Editing an antibody against a Paenibacillus thioredoxin family protein

The starting design is an antibody Fv, with a heavy chain (HC) and a light chain (LC), modelled on a thioredoxin family protein from Paenibacillus. Nothing here is measured in a lab: the structures and the effect of every edit are computed predictions.

Target: MNGQVPSDIDLLYLYSPLCGTCNVASRMLDVVEHLLPELRFERLNVNEVPDLAQAYQVESVPCLLIWRTIEVKRNQQDLISHNVFVYPQKIYAFHSIPYLYERLRGGGMDDSSR

Starting design: VH: QVQLQQSGPGLVKPSGTLSLTCAVSGASISDAFRWSWVRQSPGRGLEWIGGILHLGFTVYSPSLKSRVTMSVDQPKNQFSLHLTSVTAADTAVYYCARLSKTSAYWGQGTLVTVSS VL: DIQLTQSPSSLSVSVGDRVTITCRASQAINHYLAWYQQKPGKAPKLLLYAASNLQSGVPSRFSGSGSGTDFTLTISSLQPEDFATYYCQHYSSTIFFGGGTKVEIK

In silico complex, binder last:
């Protein structure tokens, strides 16, 4: 899609004011944003930015575009770093707050539930 | 440090086009998600005009959308404002800015007077 | 379309006074509100973001509170350099500014 990663945001949430599921997703993201203050959330009304949505091939709203997630390295000390996605990942299904939290807090995940 | 330096004429004739340019130093334009133009007049206070988003897409204030265009000159690391069909109501100090939820960087401001 | 209503539009105050400025949003905006200070002839300066977070270098006499629709900027003990106009701002797809509150010497 494109190879540029914005340096001052990590996530972009696209919504429409007329979208009921977008309201639910927005409230979930409010909680997640509070829980993950390390991540910089941007939110845009898709009707104001149709060309941007088309460029990222956004098929529906709600949609969360992800350029960065949190990674905690386990092999030395608990250092926080980011996983970077040059082509942003897209989430359309906002299953639950724990689901979103785990998706955005990558790395450090122990494979013992494995 | 991110610095924003504005240029452009301070006098525009009615029905003409207001054109301003913002030169960015200390960062690439592609580093920020949004670059904005804001104007200020005694009667309106601060008014956001619009912004250039990631990849050069634009979002404009609904009240000005029909008369405004913005563009990026990547090689020069500059972005520009064009406001057409100006009237005396468009007389204001114009600012370019990098505005985010947690930070703000502003150009020096340019007084643009619309007068014959 | 969001409107931000600031009150009062102006204040006459003395050095040392506690100053309270309010901003009301026409609909809920969670905590996505910033406060700016502007002195004559200068660009606005960001004071607080996310309703209550002080920007680096801003004195602790400035504080903010609120969420949803009702927000407050407080200056606990006004200093001579605090005479200015204060604006609230909501950052969204579009950016909205309040009408401003001018804080002047009594």
């Amino acid at each position: 899609m494109n190879g540029q990663v914005p340096s001052d945001i990590d996530l972009l949430y696209l919504y429409s004011p007329l979208c009921g599921t977008c309201n639910v997703a927005s409230r979930m993201l409010d909680v997640v944003e509070h829980l993950l203050p390390e991540l910089r959330f941007e939110r845009l009304n898709v009707n104001e930015v149709p060309d941007l949505a088309q460029a990222y091939q956004v098929e529906s709203v709600p949609c969360l575009l992800i350029w960065r997630t949190i990674e905690v390295k386990r092999n030395q000390q608990d250092l926080i770093s980011h996983n970077v996605f040059v082509y942003p990942q897209k989430i359309y299904a906002f299953h639950s707050i724990p689901y979103l939290y785990e998706r955005l807090r990558g790395g450090g995940m122990d494979d013992s539930s494995r | 440090q991110v610095q924003l330096q504005q240029s452009g004429p301070g006098l525009v004739k009615p029905s003409g086009t207001l054109s301003l340019t913002c030169a960015v130093s200390g960062a690439s334009i592609s580093d920020a998600f949004r670059w904005s133009w804001v104007r200020q007049s005694p009667g309106r206070g601060l008014e956001w005009i619009g912004g250039i988003l990631h990849l050069g897409f634009t979002v404009y204030s609904p009240s000005l959308k029909s008369r405004v265009t913005m563009s990026v000159d990547q090689p020069k690391n500059q972005f520009s404002l064009h406001l057409t069909s100006v009237t005396a109501a468009d007389t204001a100090v114009y600012y370019c800015a990098r505005l985010s939820k947690t930070s703000a960087y502003w150009g020096q401001g340019t007084l643009v007077t619309v007068s014959s | 379309d969001i409107q931000l209503t600031q009150s009062p539009s102006s204040l006459s105050v003395s050095v040392g006074d506690r100053v309270t400025i309010t901003c009301r949003a026409s609909q809920a905006i969670n905590h996505y509100l910033a406060w700016y200070q502007q002195k004559p002839g200068k660009a606005p300066k960001l004071l607080l973001y996310a309703a209550s977070n002080l920007q680096s270098g801003v004195p602790s006499r400035f504080s903010g509170s609120g969420s949803g629709t009702d927000f407050t900027l407080t200056i606990s003990s006004l200093q001579p350099e605090d005479f200015a106009t204060y604006y609230c701002q909501h950052y969204s797809s579009t950016i909205f500014f309040g009408g401003g509150t001018k804080v002047e010497i009594k």

Residues are numbered sequentially along each chain, not by an antibody scheme. The first HC loop lies along target Ser7 and Asp8, with HC Phe33 against Ile9, Leu12, Glu42 and Leu44. The second reaches the target's N-terminus and the helix bearing Asp51 to Tyr56. HC Arg34, Arg98 and Lys101 form salt bridges with target Glu42, Asp8 and Glu33 respectively, while the LC meets target Asp30, Glu33 and the strand from Glu42 to Asn45. Each step is compared with the baseline, the best design so far.

1. LC Ser93→Leu replaces a serine that rests on target Leu44 and hydrogen bonds to the backbone of Asn45. Predicted affinity falls, so the starting design stays the baseline. Leucine touches target Leu44, Glu48 and Val49, but the Asn45 bond is gone, as is the one from LC Tyr91 to target Glu42. The extra greasy surface probably cannot repay those losses.

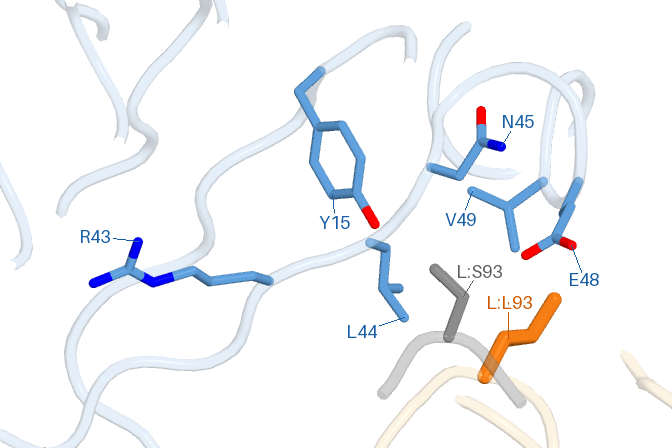
LC Ser93→Leu near target Leu44, Asn45, Glu48 and Val49, with the old side chain gray, the new one orange and target residues blue. Each close-up shows one of several predicted models, with close polar atoms joined by dashes; only those that persist from model to model count as bonds in the text.

2. HC Phe33→Trp comes with HC Phe57→Asn. The first ring sits against target Ile9, Leu12, Glu42 and Leu44, the second against Asp51, Leu52 and Ala55. The pair is expected to hurt and is dropped. Tryptophan keeps the old contacts, reaches target Leu52 and hydrogen bonds to Glu42. Asparagine touches target Val49 and Asp51 and bonds to the Leu52 backbone, but leaves Ala55. Losing an aromatic cover on that helix may be the cost, though the edits are not separated.

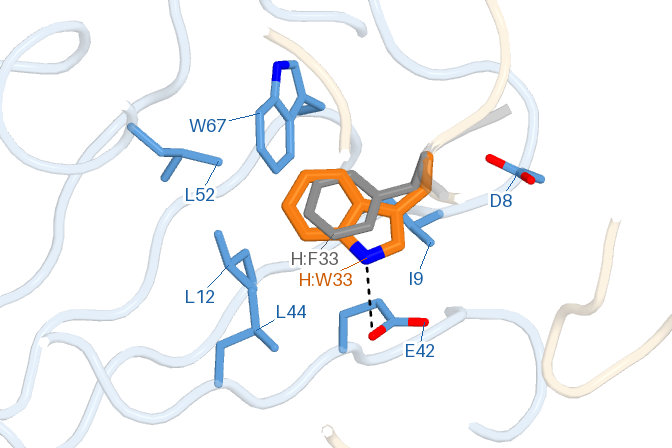
HC Phe33→Trp among target Ile9, Leu12, Glu42, Leu44 and Leu52.

3. HC Asp31→Arg, HC Leu53→Ile and LC Ser93→Phe go in together. Asp31 bonds to target Ser7 through its backbone, Leu53 grazes Leu44, Val49 and Leu52, and Ser93 holds the Asn45 backbone. The set is predicted to be harmful, and the baseline stands. Arginine adds a bond to the target Val5 backbone and isoleucine meets Val49, while HC His54 loses its bond to Gln4. Phenylalanine covers target Leu44, Asn45 and Glu48 without serine's hydrogen bond, a plausible contributor given step 1.

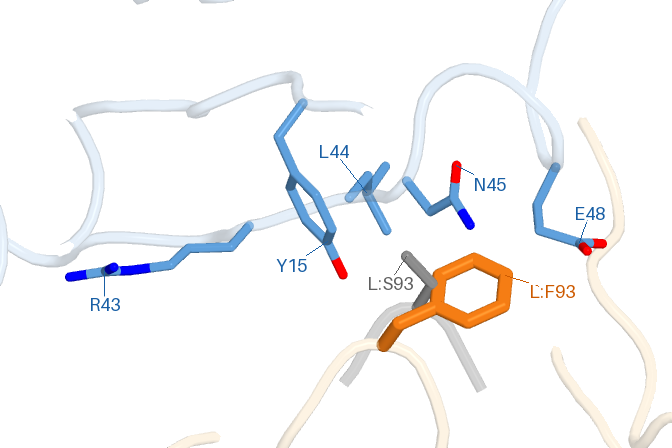
LC Ser93→Phe beside target Leu44, Asn45 and Glu48.

4. HC Ala32→Glu lengthens a residue that only brushes target Ser7 and Asp8. The edit is predicted to stabilize the complex and joins the baseline. Glutamate hydrogen bonds to Ser7 and lies against Asp8, and LC Tyr32 settles onto target Arg43. The closer fit apparently outweighs having like charges side by side, perhaps because HC Arg98 already offsets the charge of Asp8.

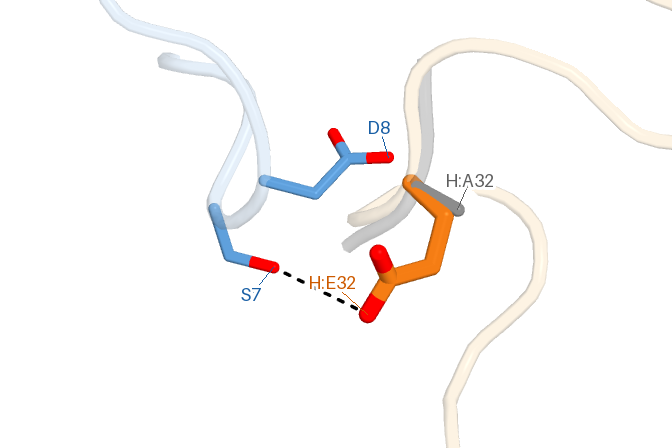
HC Ala32→Glu next to target Ser7 and Asp8.

5. HC Ser30→Leu alters a residue in faint contact with target Gln4. Predicted affinity holds about level, and the baseline keeps serine. Leucine finds no lasting partner, and HC Leu55 eases off target Tyr56. This position seems too peripheral for a larger side chain to contribute.

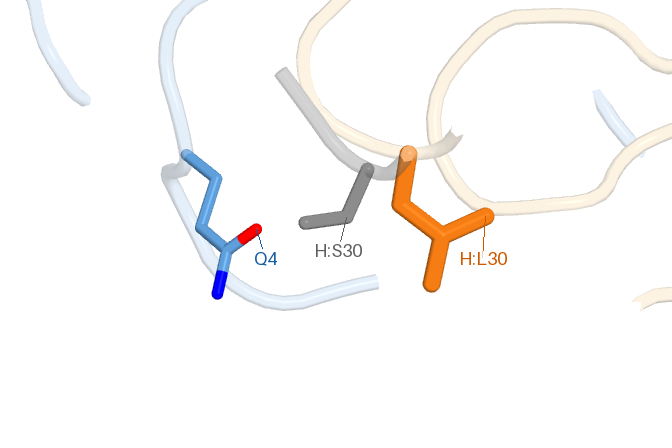
HC Ser30→Leu near target Gln4.

6. HC Phe57→Trp is paired with LC Ser93→Asn. The phenylalanine covers target Asp51, Leu52 and Ala55, and the serine lies on Leu44 and Asn45, bonding to the latter's backbone. Predicted affinity falls steeply, and neither edit is kept. Asparagine preserves serine's contacts, while tryptophan loses only Ala55. So small a change in contacts does not explain so large a drop.

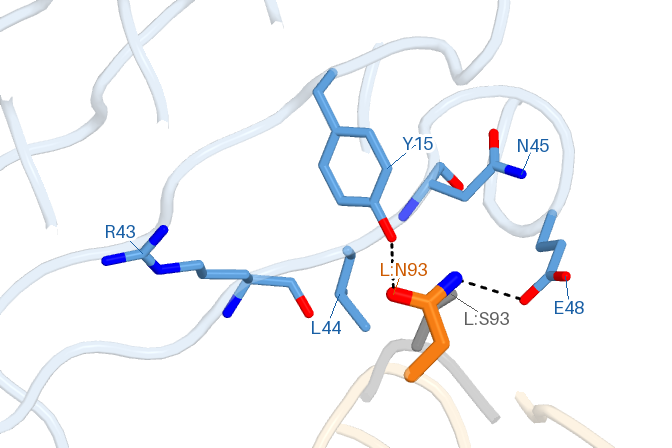
LC Ser93→Asn by target Leu44 and Asn45.

7. HC Phe33→Arg puts a charge where the ring meets target Ile9, Leu12, Glu42 and Leu44. The edit is predicted to destabilize the complex and is discarded. Arginine retains only the backbone bond to target Asp8, forming no salt bridge with Glu42. The whole pose shifts: HC His54 moves to target Asp8, Ile9 and Glu42, and HC Asp31 loses its bond to the Ser7 backbone. The ring probably anchors the antibody on this largely hydrophobic patch.

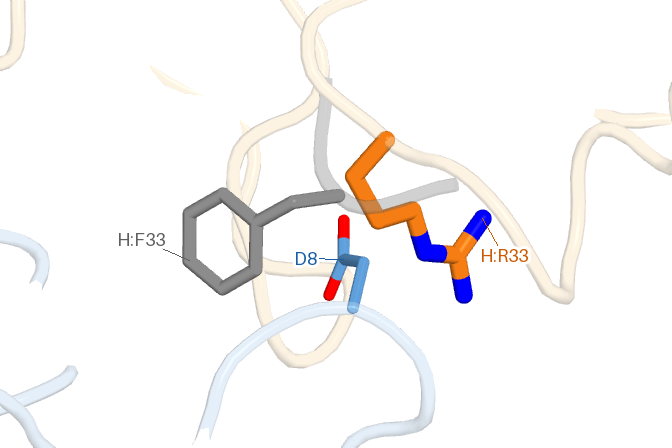
HC Phe33→Arg near target Asp8, with the old binder laid onto the new pose.

8. HC Val59→Ile arrives with LC Thr94→Arg. The valine just reaches target Glu48 and Val49, and the threonine has no consistent contact. Together they are expected to help, and both enter the baseline. Isoleucine now presses on Glu48 and Val49, arginine forms a salt bridge with Glu48, and LC Ser93 gains a hydrogen bond to it too. Surrounding this acid with complementary partners likely explains the gain, though neither edit can claim it alone.

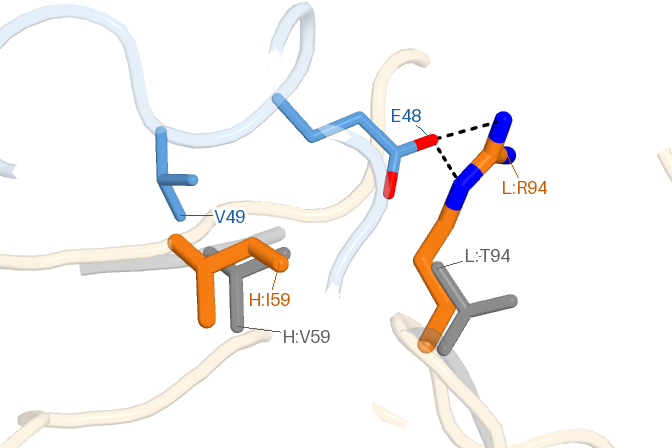
HC Val59→Ile and LC Thr94→Arg around target Glu48 and Val49.

9. HC Asp31→His and HC Thr58→Ile change one residue whose backbone bonds to target Ser7 and another that skims Glu48 and Val49. The pair is predicted to be harmful and is left behind. Histidine keeps the Ser7 bonds and adds one to target Gln4, while isoleucine engages nothing steadily. LC Ser93 loses its packing on target Leu44 and Asn45 and its bond to Glu48, an indirect disturbance that may account for the decline.

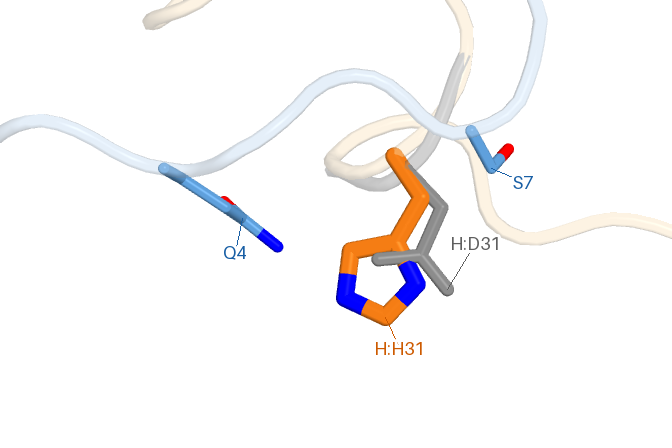
HC Asp31→His beside target Gln4 and Ser7.

10. LC Ser93→Ile and LC Arg94→Asn replace the serine bonded to target Asn45 and Glu48 and the arginine paired with Glu48. This is expected to hurt badly, so the baseline is unchanged. The model cannot place the antibody with confidence, leaving no new contacts to read. Removing both a hydroxyl and a positive charge presumably undoes this loop's grip.

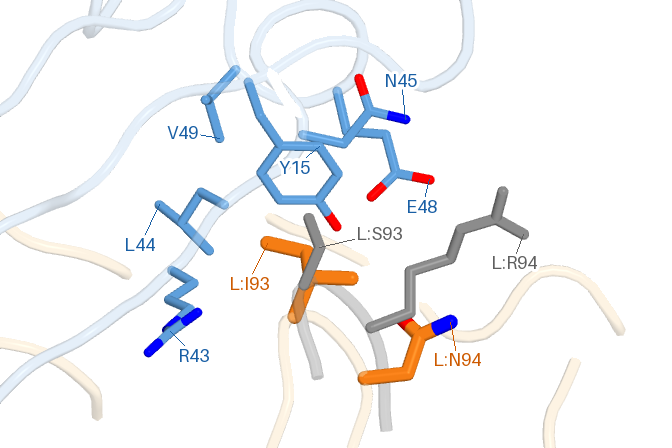
LC Ser93→Ile and Arg94→Asn, with target Leu44, Asn45 and Glu48.

11. HC Asp31→Asn accompanies HC Phe33→Trp, at the backbone link to target Ser7 and the ring on Ile9, Leu12, Glu42 and Leu44. The pair is predicted to be harmless, but with no gain it is not adopted. The old contacts survive, and new hydrogen bonds join asparagine to target Gln4 and tryptophan to Glu42. A larger ring appears tolerable here, which points suspicion in step 2 toward HC Phe57→Asn.

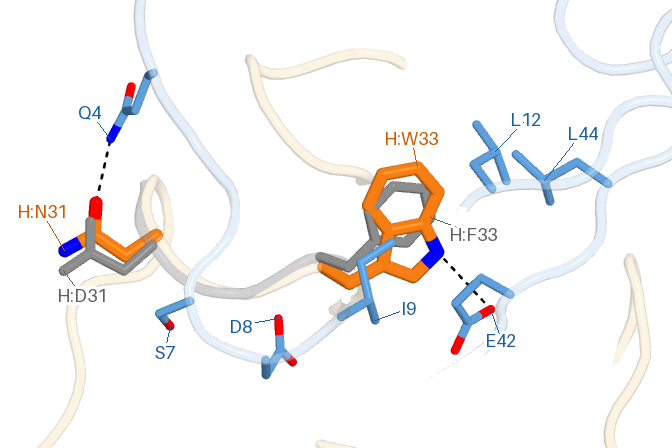
HC Phe33→Trp and Asp31→Asn with target Gln4, Ser7, Ile9, Leu12, Glu42 and Leu44.

12. HC Phe33→Ile, LC Tyr91→Gln and LC Arg94→Lys change the ring on the target's hydrophobic patch, a tyrosine bonded to target Glu42, and the salt bridge partner of Glu48. Predicted affinity falls sharply, and all are rejected. Lysine keeps the bridge, but isoleucine packs only against target Ile9 and glutamine has no stable contact. HC Ile59 also leaves target Glu48, which now has the like-charged LC Asp1 nearby. Stripping both rings from around Glu42 is the likeliest cause.

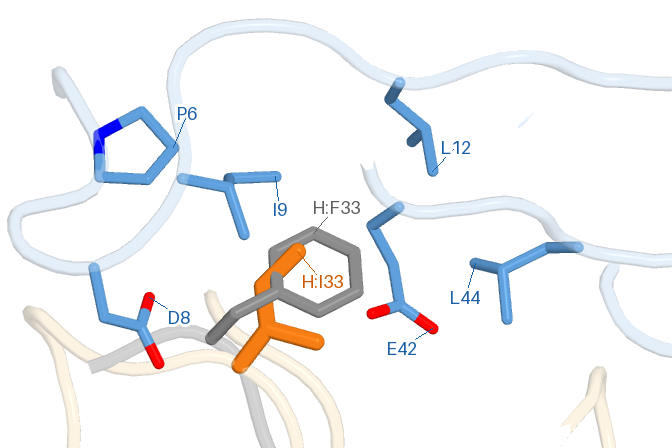
HC Phe33→Ile facing target Ile9, Leu12, Glu42 and Leu44.

13. HC Phe33→Tyr adds a hydroxyl to the ring on the same patch, while HC Leu55→Ser shortens a residue loosely touching target Asn2, Gln4 and Tyr56. The combination is predicted to destabilize the complex and goes no further. Serine bonds to the target Met1 backbone, tyrosine loses target Leu44, and the bridge from HC Arg34 to target Glu42 breaks. The hydroxyl may sit poorly among hydrophobic neighbours, although its effect is not isolated.

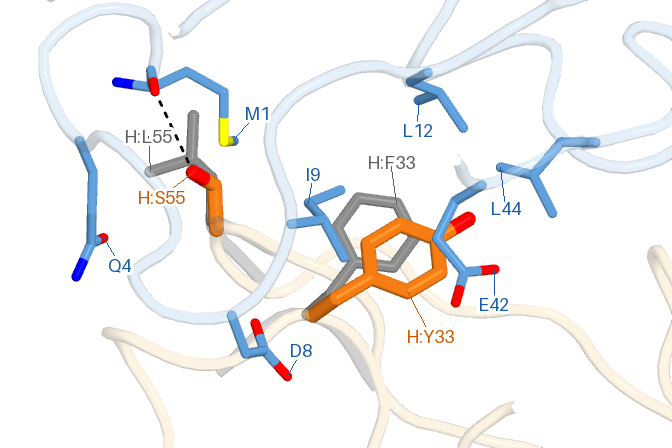
HC Phe33→Tyr and Leu55→Ser with target Met1, Ile9, Leu12, Glu42 and Leu44.

14. HC Ser30→Ala, at the fringe by target Gln4, is combined with HC Phe33→Ile on the hydrophobic patch. Predicted affinity falls a long way, and the baseline remains. Alanine grazes Gln4 as serine did. Isoleucine touches target Asp8, Ile9 and Glu42 but misses Leu12 and Leu44, and HC His54 lets go of Gln4. As in step 12, isoleucine seems too short to do the ring's work.

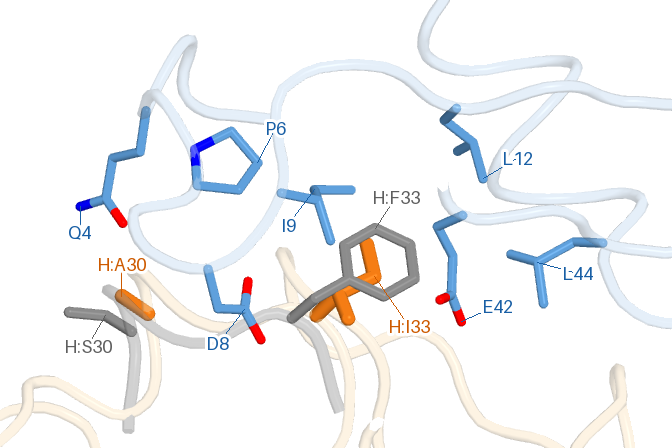
HC Phe33→Ile and Ser30→Ala with target Gln4, Ile9, Leu12, Glu42 and Leu44.

15. HC His54→Leu, HC Leu55→Gly and LC Tyr32→Trp are made at once. The histidine lies along target Gln4, Val5 and Pro6, bonding to the Gln4 backbone; the leucine brushes Asn2, Gln4 and Tyr56; the tyrosine bonds to Glu33. Predicted affinity rises, making this the new baseline. HC Leu54 nestles against target Pro6 and Tyr56, HC Gly55 hardly meets Met1, and LC Trp32 rests on Glu33. HC Leu53 gains target Leu44, and HC Phe57 gains Met1 and Tyr56. Better hydrophobic packing plausibly outweighs the lost hydrogen bonds and a broken bridge from HC Arg34 to target Glu42, but the credit belongs to the set.

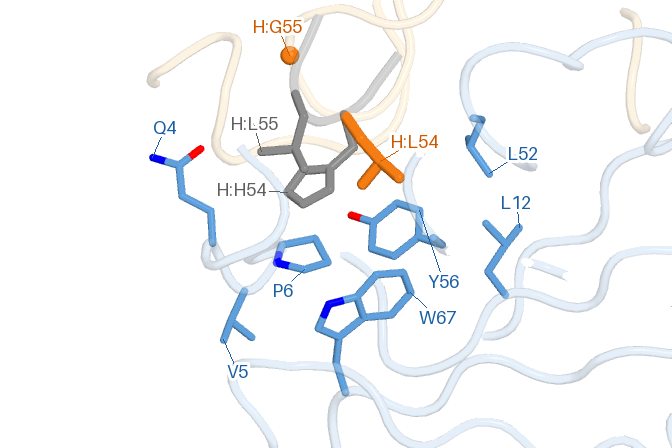
HC His54→Leu and Leu55→Gly near target Gln4, Val5, Pro6 and Tyr56.

The best design overall carries the edits of steps 4, 8 and 15: HC Glu32, Leu54, Gly55 and Ile59, and LC Trp32 and Arg94. Its predicted affinity is far above the starting design's, and its interface is modelled with confidence.

Final design: VH: QVQLQQSGPGLVKPSGTLSLTCAVSGASISDEFRWSWVRQSPGRGLEWIGGILLGGFTIYSPSLKSRVTMSVDQPKNQFSLHLTSVTAADTAVYYCARLSKTSAYWGQGTLVTVSS VL: DIQLTQSPSSLSVSVGDRVTITCRASQAINHWLAWYQQKPGKAPKLLLYAASNLQSGVPSRFSGSGSGTDFTLTISSLQPEDFATYYCQHYSSRIFFGGGTKVEIK

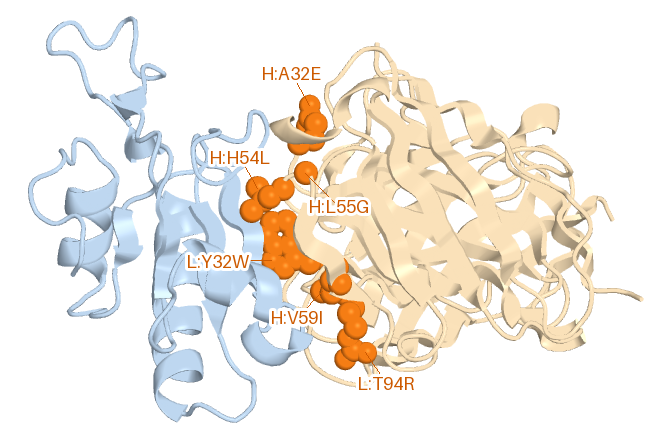
The final complex, with the target pale blue, the binder pale orange and side chains that differ from the start as orange spheres.

The predictions favor hydrophobic coverage flanked by charge pairs. Target Ile9, Leu12 and Leu44 suit an aromatic ring at HC 33, with phenylalanine preferred and tryptophan apparently tolerated. The target helix from Asp51 to Tyr56 suits HC Phe57, while Pro6 and Tyr56 take leucine at HC 54, with glycine next door. Every design that keeps the pose also keeps the backbone bonds from HC 31 and 33 to target Ser7 and Asp8, and HC Glu32 improves the modelled fit there despite its charge.

Target Asp8, Glu33 and Glu48 pair with HC Arg98, HC Lys101 and LC Arg94, although the first two were never edited. Around Glu48, the favored arrangement adds HC Ile59 and a small serine at LC 93, which also bonds to the target Asn45 backbone. LC Tyr91 and Trp32 lay rings against target Glu42 and Glu33.

The predictions argue against arginine or isoleucine at HC 33, larger residues at LC 93 and replacing HC Phe57, though much of that evidence comes from combined edits. Extra bulk at HC 30 and extra hydrogen bonds from HC 31 bring no predicted gain in the designs tried.